# Fitting a minibinder to the sheet of a DUF4440 protein

The target is a bacterial DUF4440 domain-containing protein, possibly one domain of it: MSATSCLVAFLACAHPAIKADNVEIQILDLEHQRQQAQLSGDWQTIAQLNAPDFTEIAGTGLIRTGAQNAEAMRSGVLKFDKVDYSDQEVRLYGNVAIVTGIGHRSGSFGGSAFEQRFRYTRIYARQEGGWRVVFAQTTRIEAPTP

The starting design is a 70-residue minibinder: MKKAKVELETENGNKVILVLVKEEENGKEELKADQQFEPNPDSPPEFTEKDHEKLVELIEDALRELGIIK

A model of the two together, with the target as the first chain:
Amino acid sequence: MSATSCLVAFLACAHPAIKADNVEIQILDLEHQRQQAQLSGDWQTIAQLNAPDFTEIAGTGLIRTGAQNAEAMRSGVLKFDKVDYSDQEVRLYGNVAIVTGIGHRSGSFGGSAFEQRFRYTRIYARQEGGWRVVFAQTTRIEAPTP
Amino acid sequence: MKKAKVELETENGNKVILVLVKEEENGKEELKADQQFEPNPDSPPEFTEKDHEKLVELIEDALRELGIIK
Repeated sequence: MSATSCLVAFLACAHPAIKADNVEIQILDLEHQRQQAQLSGDWQTIAQLNAPDFTEIAGTGLIRTGAQNAEAMRSGVLKFDKVDYSDQEVRLYGNVAIVTGIGHRSGSFGGSAFEQRFRYTRIYARQEGGWRVVFAQTTRIEAPTP
Repeated sequence: MKKAKVELETENGNKVILVLVKEEENGKEELKADQQFEPNPDSPPEFTEKDHEKLVELIEDALRELGIIK
């Protein structure tokens, strides 16, 4: 079954002049890089996208460090089969950006399969060397059907 | 260096503390974040969608307090 990607191919519409030197586009590109890195198991790119001391509140409420996530990917404990981010909204405030969106991910952790849909928030901050994620939180928005 | 604190009690009774720190690094302002999660042992740790919406609102309030949002 093939689904036509309903990706609006390009917003070639007449925007106001791109604000903040294309920062919104840069942030969405970083979101895309994260998606691709997760799908390919590229833990090094994930580590580079996060601030050094980054932590997140997982949908389960557990605090996980960026290092824990990268190690899980490096070791093969965490594998992704599906990673889709959609409905993204970027709120730009100078050197800070708040991204919200919807995520769909599936894969395995330690051999146990998972699939989840969630709403997420990521805060990017401009640091030495570029934009990095300093905070993230995910909120599950669908329970699995029994 | 300026700090703003986000405190959220989730609908399930868990507490999230997020401290946003605005500091100067090499002549540039940078934002850092430090967070803690305090679970309520008698409740699920999950956020609801209302919790998520409130968290974003509180983050924006904190950014306003720091002068990042005008």

The site lies mostly on the target's beta strands. It mixes hydrophobic side chains, such as Ile57, Val96 and Phe135, with polar and charged ones, such as Arg91, Arg119 and Gln137. The binder meets it with strands, loops and a helix.

Every structure and outcome here is a computed prediction, untested by experiment. Each variant makes its replacements in the running best, initially the starting design, and is compared with it.

## The binder's loops and third strand

What do F37M and P45E do together?

Prediction: the variant ranks worse. In the binder's loop, Phe37 rests against the target's Gly61 and Ile63, and Pro45 against its Thr60. Methionine keeps only Ile63, and glutamate finds no lasting partner. Trading two rings for flexible chains may loosen the loop, though either replacement could be responsible.

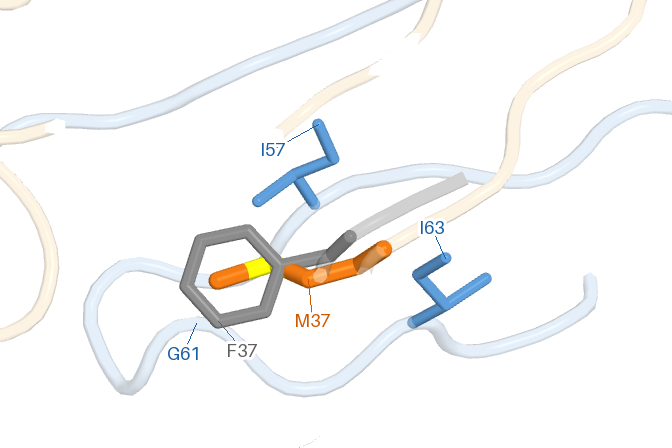
F37M near the target's Ile57, Gly61 and Ile63, with the old side chain in gray, the new one in orange and target residues in blue. Dashes in these pictures mark polar contacts in a single prediction; the text goes by what most predictions agree on, which may be fewer bonds.

How does N26H fare alongside A33L?

Prediction: this pair also ranks worse. The binder's loop residue Asn26 only grazes the target's Glu128, and histidine makes no consistent contact. On the third strand, Ala33 sits against the target's Val134, while the larger leucine meets Phe135 instead. The binder's helix gains some contacts, but its Leu63 loses the target's Val96, and its Asp34 comes near the target's Asp53, where like charges may repel.

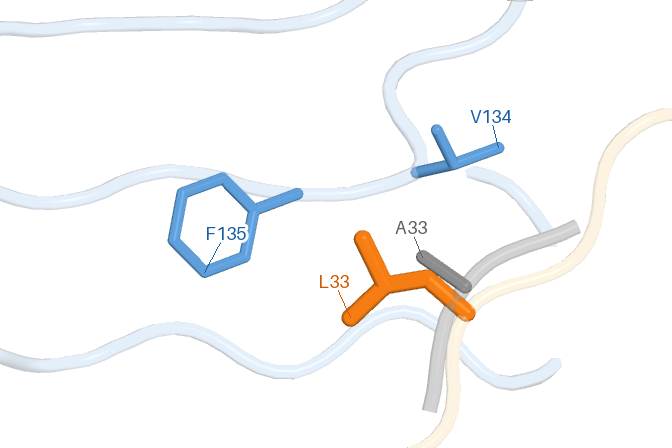
A33L beside the target's Val134 and Phe135.

What about two tyrosines, E29Y and E46Y?

Prediction: the variant ranks better and becomes the running best. The binder's Glu29, on the third strand, and Glu46, in a loop, hardly reach the target's Asn95 and Gly59, respectively. Tyr29 lies against Asn95 and hydrogen-bonds with it, with backbone atoms taking part, while Tyr46 meets the target's Pro144. Aromatic rings offer broad surfaces for such contacts, though the gain cannot be assigned to one tyrosine.

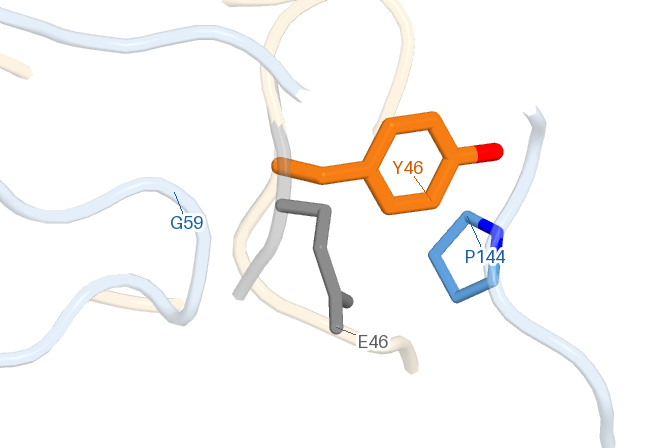
E46Y with the target's Gly59 and Pro144.

## The central strands and the loop before the helix

What follows from A33W with F47S?

Prediction: it ranks far worse. Like leucine, tryptophan at binder position 33 exchanges the target's Val134 for Phe135. In the loop, Phe47 covers the target's Gln137 and Thr139, whereas serine offers just a hydrogen bond to Thr139. The binder's Gln35 also loses the target's Ile57. Crowding at one position and lost ring surface at the other could both contribute.

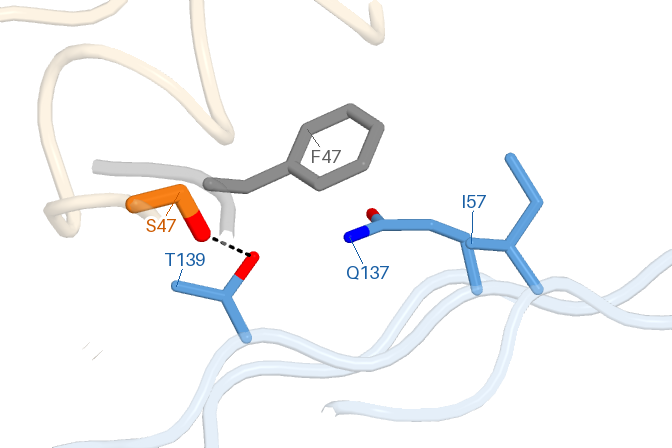
F47S with the target's Ile57, Gln137 and Thr139.

And L18K with F47I?

Prediction: the design ranks far worse. Leu18, on the binder's second strand, normally touches the target's Phe135, and Phe47 lies over Gln137 and Thr139. The variant has no reliably predicted placement, so its contacts cannot be read. A lysine charge in a hydrophobic spot is a plausible cost, as is losing the ring.

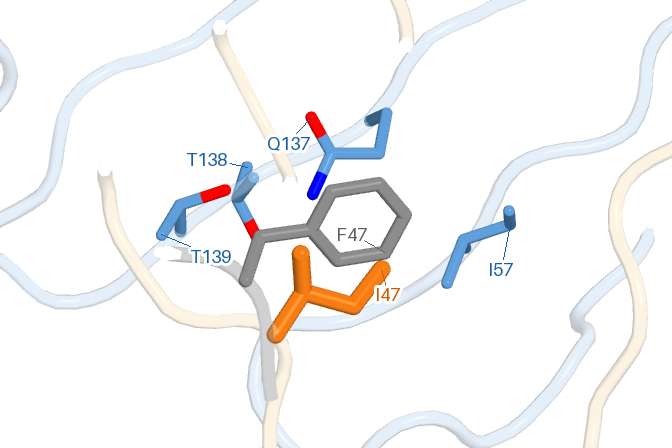
F47I and the target's Ile57, Gln137, Thr138 and Thr139.

Where do P45S and L63M leave the design?

Prediction: they leave it ranking far worse. The binder's Pro45 rests on the target's Thr60, while serine only skims Thr60 and Gly61. In the helix, Leu63 touches the target's Val96, and methionine reaches Tyr93 and Ile98 as well. Both new residues are more flexible, which may matter, but the contacts do not explain so large a drop.

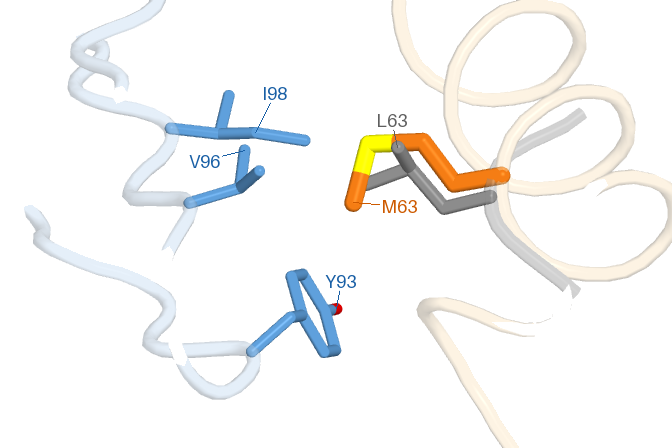
L63M against the target's Tyr93, Val96 and Ile98.

What does P45I do alone?

Prediction: it ranks about the same and is not kept. Isoleucine gives up proline's contact with the target's Thr60 for glancing approaches to Ile57, Gly59 and Thr60. The binder's Gln35 loses the target's Ile57, and its Phe37 loses Gly61. In this setting, the position appears to tolerate a branched hydrophobic side chain without benefiting.

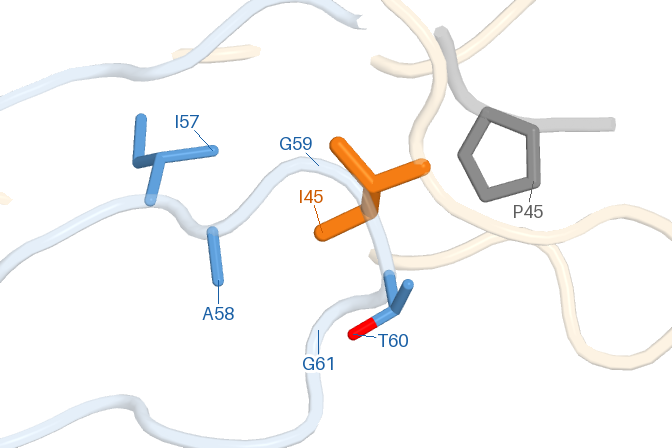
P45I beside the target's stretch from Ile57 to Gly61.

## The helix, the tail and the neighbouring strand

How do V56I and I68E compare with the running best?

Prediction: together they rank worse. In the binder's helix, Val56 makes only marginal contacts, and isoleucine settles against the target's Thr100. In the tail, Ile68 touches the target's Tyr93 and Val96, but glutamate keeps only Val96. The binder's Tyr29 also loses a hydrogen bond to the backbone of the target's Asn95. A charge on this hydrophobic patch is a likely, though unisolated, cost.

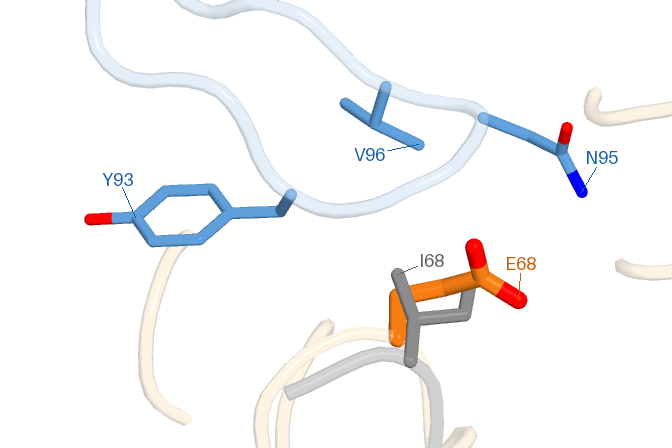
I68E near the target's Tyr93, Asn95 and Val96.

What happens with A33L by itself?

Prediction: the variant ranks worse. Again the binder's residue 33 moves from the target's Val134 to Phe135, and again its Leu63 loses the target's Val96. With the replacement isolated, the inference is firmer: extra bulk here probably disturbs how the binder sits. That fits the earlier leucine and tryptophan variants too.

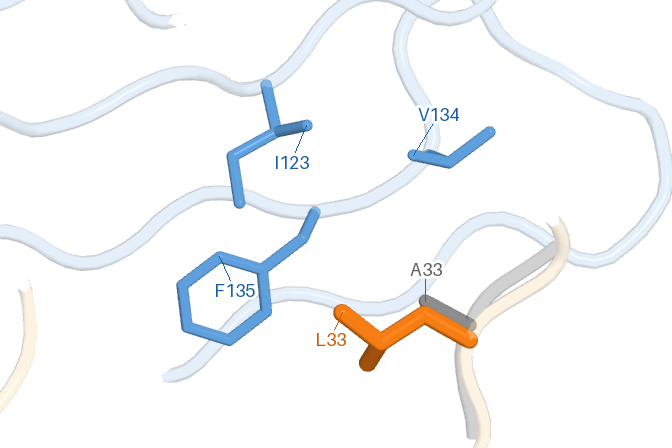
A33L among the target's Ile123, Val134 and Phe135.

What is the effect of Q36E with L55T?

Prediction: the result ranks worse. Binder loop position 36 merely brushes the target's Ile63, as either glutamine or glutamate. The helix changes more: Leu55 lies against the target's Phe135 and Gln137, while the shorter, more polar threonine scarcely reaches Gln137. The binder's Phe47 and His52 gain contacts, but its Glu60 no longer leans on the target's Tyr93. Losing leucine's reach is a reasonable suspect.

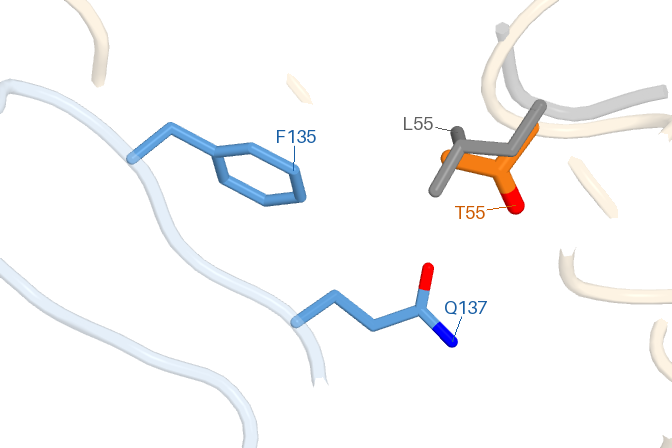
L55T with the target's Phe135 and Gln137.

How does E30D fare with F47I?

Prediction: this variant ranks worse as well. On the binder's third strand, Glu30 touches the target's Gln127 and hydrogen-bonds to the backbone of Glu128. Aspartate, one carbon shorter, loses that bond and only grazes Arg126 and Gln127. Ile47 retains the target's Gln137 and Thr139, but the binder's Leu55 loses Phe135 and its Ile68 loses Tyr93. Either shorter side chain could underlie the decline.

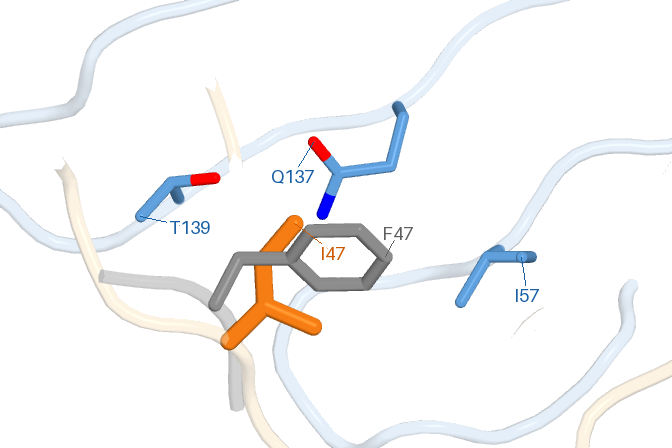
F47I over the target's Ile57, Gln137 and Thr139.

What does E60D change?

Prediction: it ranks worse. The binder's helix residue Glu60 forms a salt bridge with the target's Arg91, and both touches and hydrogen-bonds to its Tyr93. Aspartate keeps the salt bridge but loses Tyr93. The binder's Leu63 and Ile68 also lose the target's Val96 and Tyr93, respectively. Since the charge is unchanged, glutamate's length appears to matter.

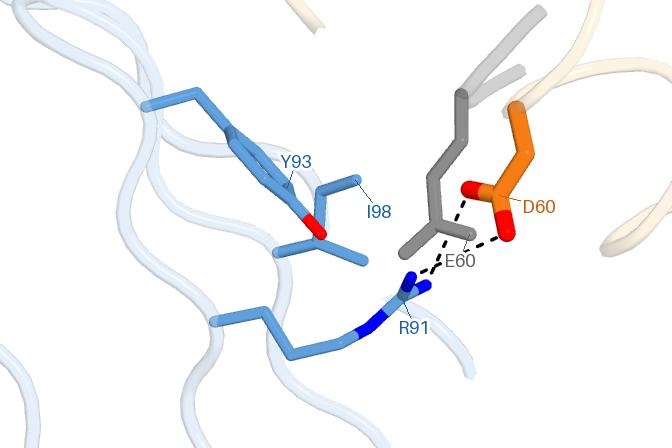
E60D facing the target's Arg91, Tyr93 and Ile98.

## Around the target's Ile57 and Arg91

What comes of Q35L?

Prediction: the variant ranks better and is the new running best. Gln35, on the binder's third strand, hydrogen-bonds to the target's Thr55 and its backbone while touching Ile57 and Phe135. Leucine gives up the hydrogen bonds, stays against all those residues and adds Ile63. The binder's His52 also gains the target's Thr139. These surroundings are largely hydrophobic, so a nonpolar side chain probably suits them better than an amide that must shed water to fit.

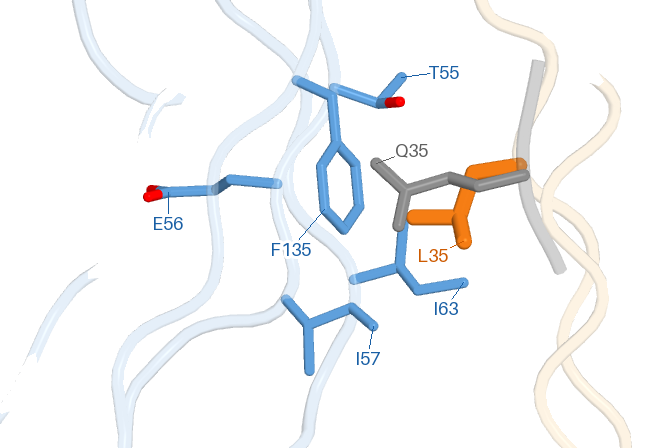
Q35L among the target's Thr55, Glu56, Ile57, Ile63 and Phe135.

How do the helix replacements I59L and E60A fare?

Prediction: they rank far worse. The binder's Ile59 rests on the target's Ile123, and its Glu60 bonds to Arg91 and Tyr93. No dependable arrangement of the complex emerges for the variant. Alanine can make neither polar interaction, although leucine's different shape could also contribute.

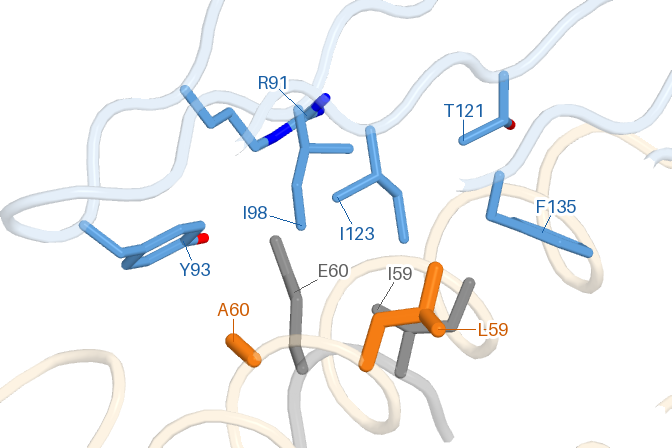
I59L and E60A with the target's Arg91, Tyr93, Ile98, Ile123 and Phe135.

What if E60A is paired with T48A?

Prediction: this too ranks far worse, and the binder's placement is again uncertain. Its loop residue Thr48 has only a faint contact with the target's Thr139 to lose, whereas Glu60 has its bonds to Arg91 and Tyr93. E60A is never tested alone, but its presence in both variants, together with the aspartate result, suggests that Glu60 is an anchor.

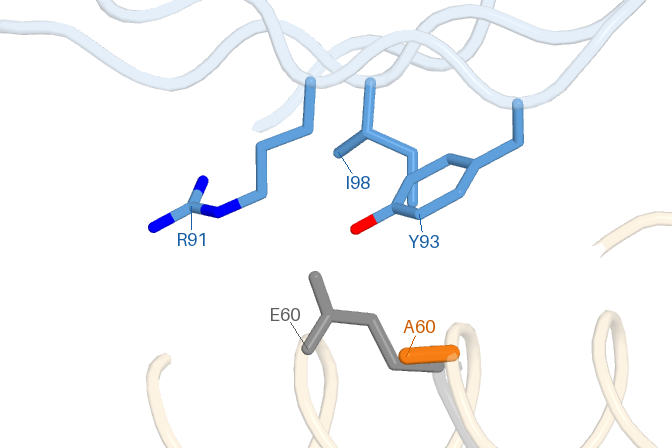
E60A beside the target's Arg91, Tyr93 and Ile98.

What do F37T and P45I do together?

Prediction: the variant ranks far better and takes over as the running best. The binder's Thr37 keeps phenylalanine's contact with the target's Ile63. Pro45, which by now rests on the target's Gly61, becomes an isoleucine that lies against Ile57 and Ile63 and forms a backbone-to-backbone hydrogen bond with Gly61. Unlike proline, isoleucine has a backbone NH available for such bonding. The binder's Pro39 and Pro44 gain the target's Ile63 and Gly61, respectively, and its Glu30 hydrogen-bonds to Gln127, though its Leu55 loses Phe135.

P45I alone made no real difference earlier, with Phe37 and Gln35 present. The smaller threonine may leave room for the loop to settle, perhaps helped by Leu35, but F37T is never tested separately.

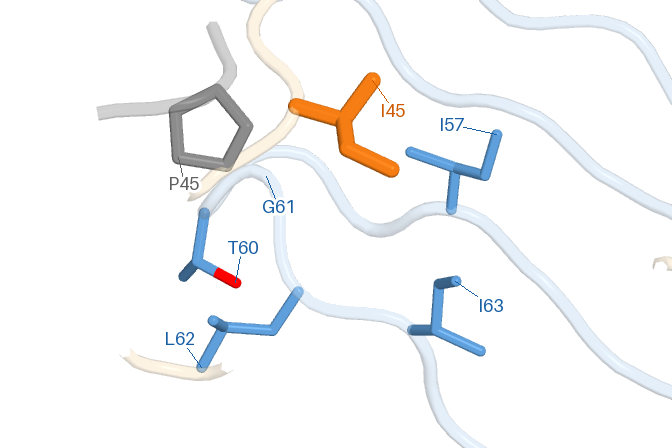
P45I against the target's Ile57, Thr60, Gly61, Leu62 and Ile63.

## What the target wants from a binder

The overall best carries E29Y, Q35L, F37T, P45I and E46Y, and ranks far better than the start, with a confidently predicted interface: MKKAKVELETENGNKVILVLVKEEENGKYELKADLQTEPNPDSPIYFTEKDHEKLVELIEDALRELGIIK

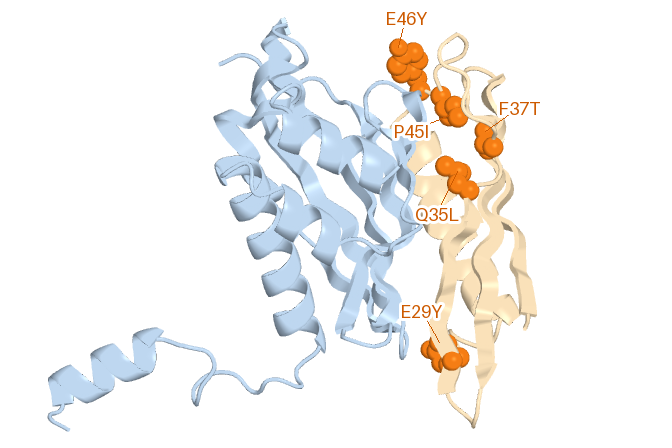
The whole final complex, with the target in pale blue, the binder in pale orange and the side chains that differ from the start as orange spheres.

The predictions favor hydrophobic cover for the target's Ile57 and Ile63, supplied by the binder's Leu35 and by Ile45 in combination with the small Thr37. They also favor the binder's pair of tyrosines, with Tyr29 at the target's Asn95 and Tyr46 ending up against Thr60 and Gly61.

Across the sheet, the predictions favor a small residue at binder position 33 and a full-length glutamate at 60, reaching both Arg91 and Tyr93 on the target. Evidence from paired replacements, which is less direct, supports keeping the binder's aromatic Phe47, its Glu30 and its hydrophobic Leu18, Leu55, Leu63 and Ile68. The changes to avoid, by these predictions, are bulk at binder position 33, a shorter side chain at 60 and, probably, new charges against the target's Phe135 or its Tyr93 and Val96 patch.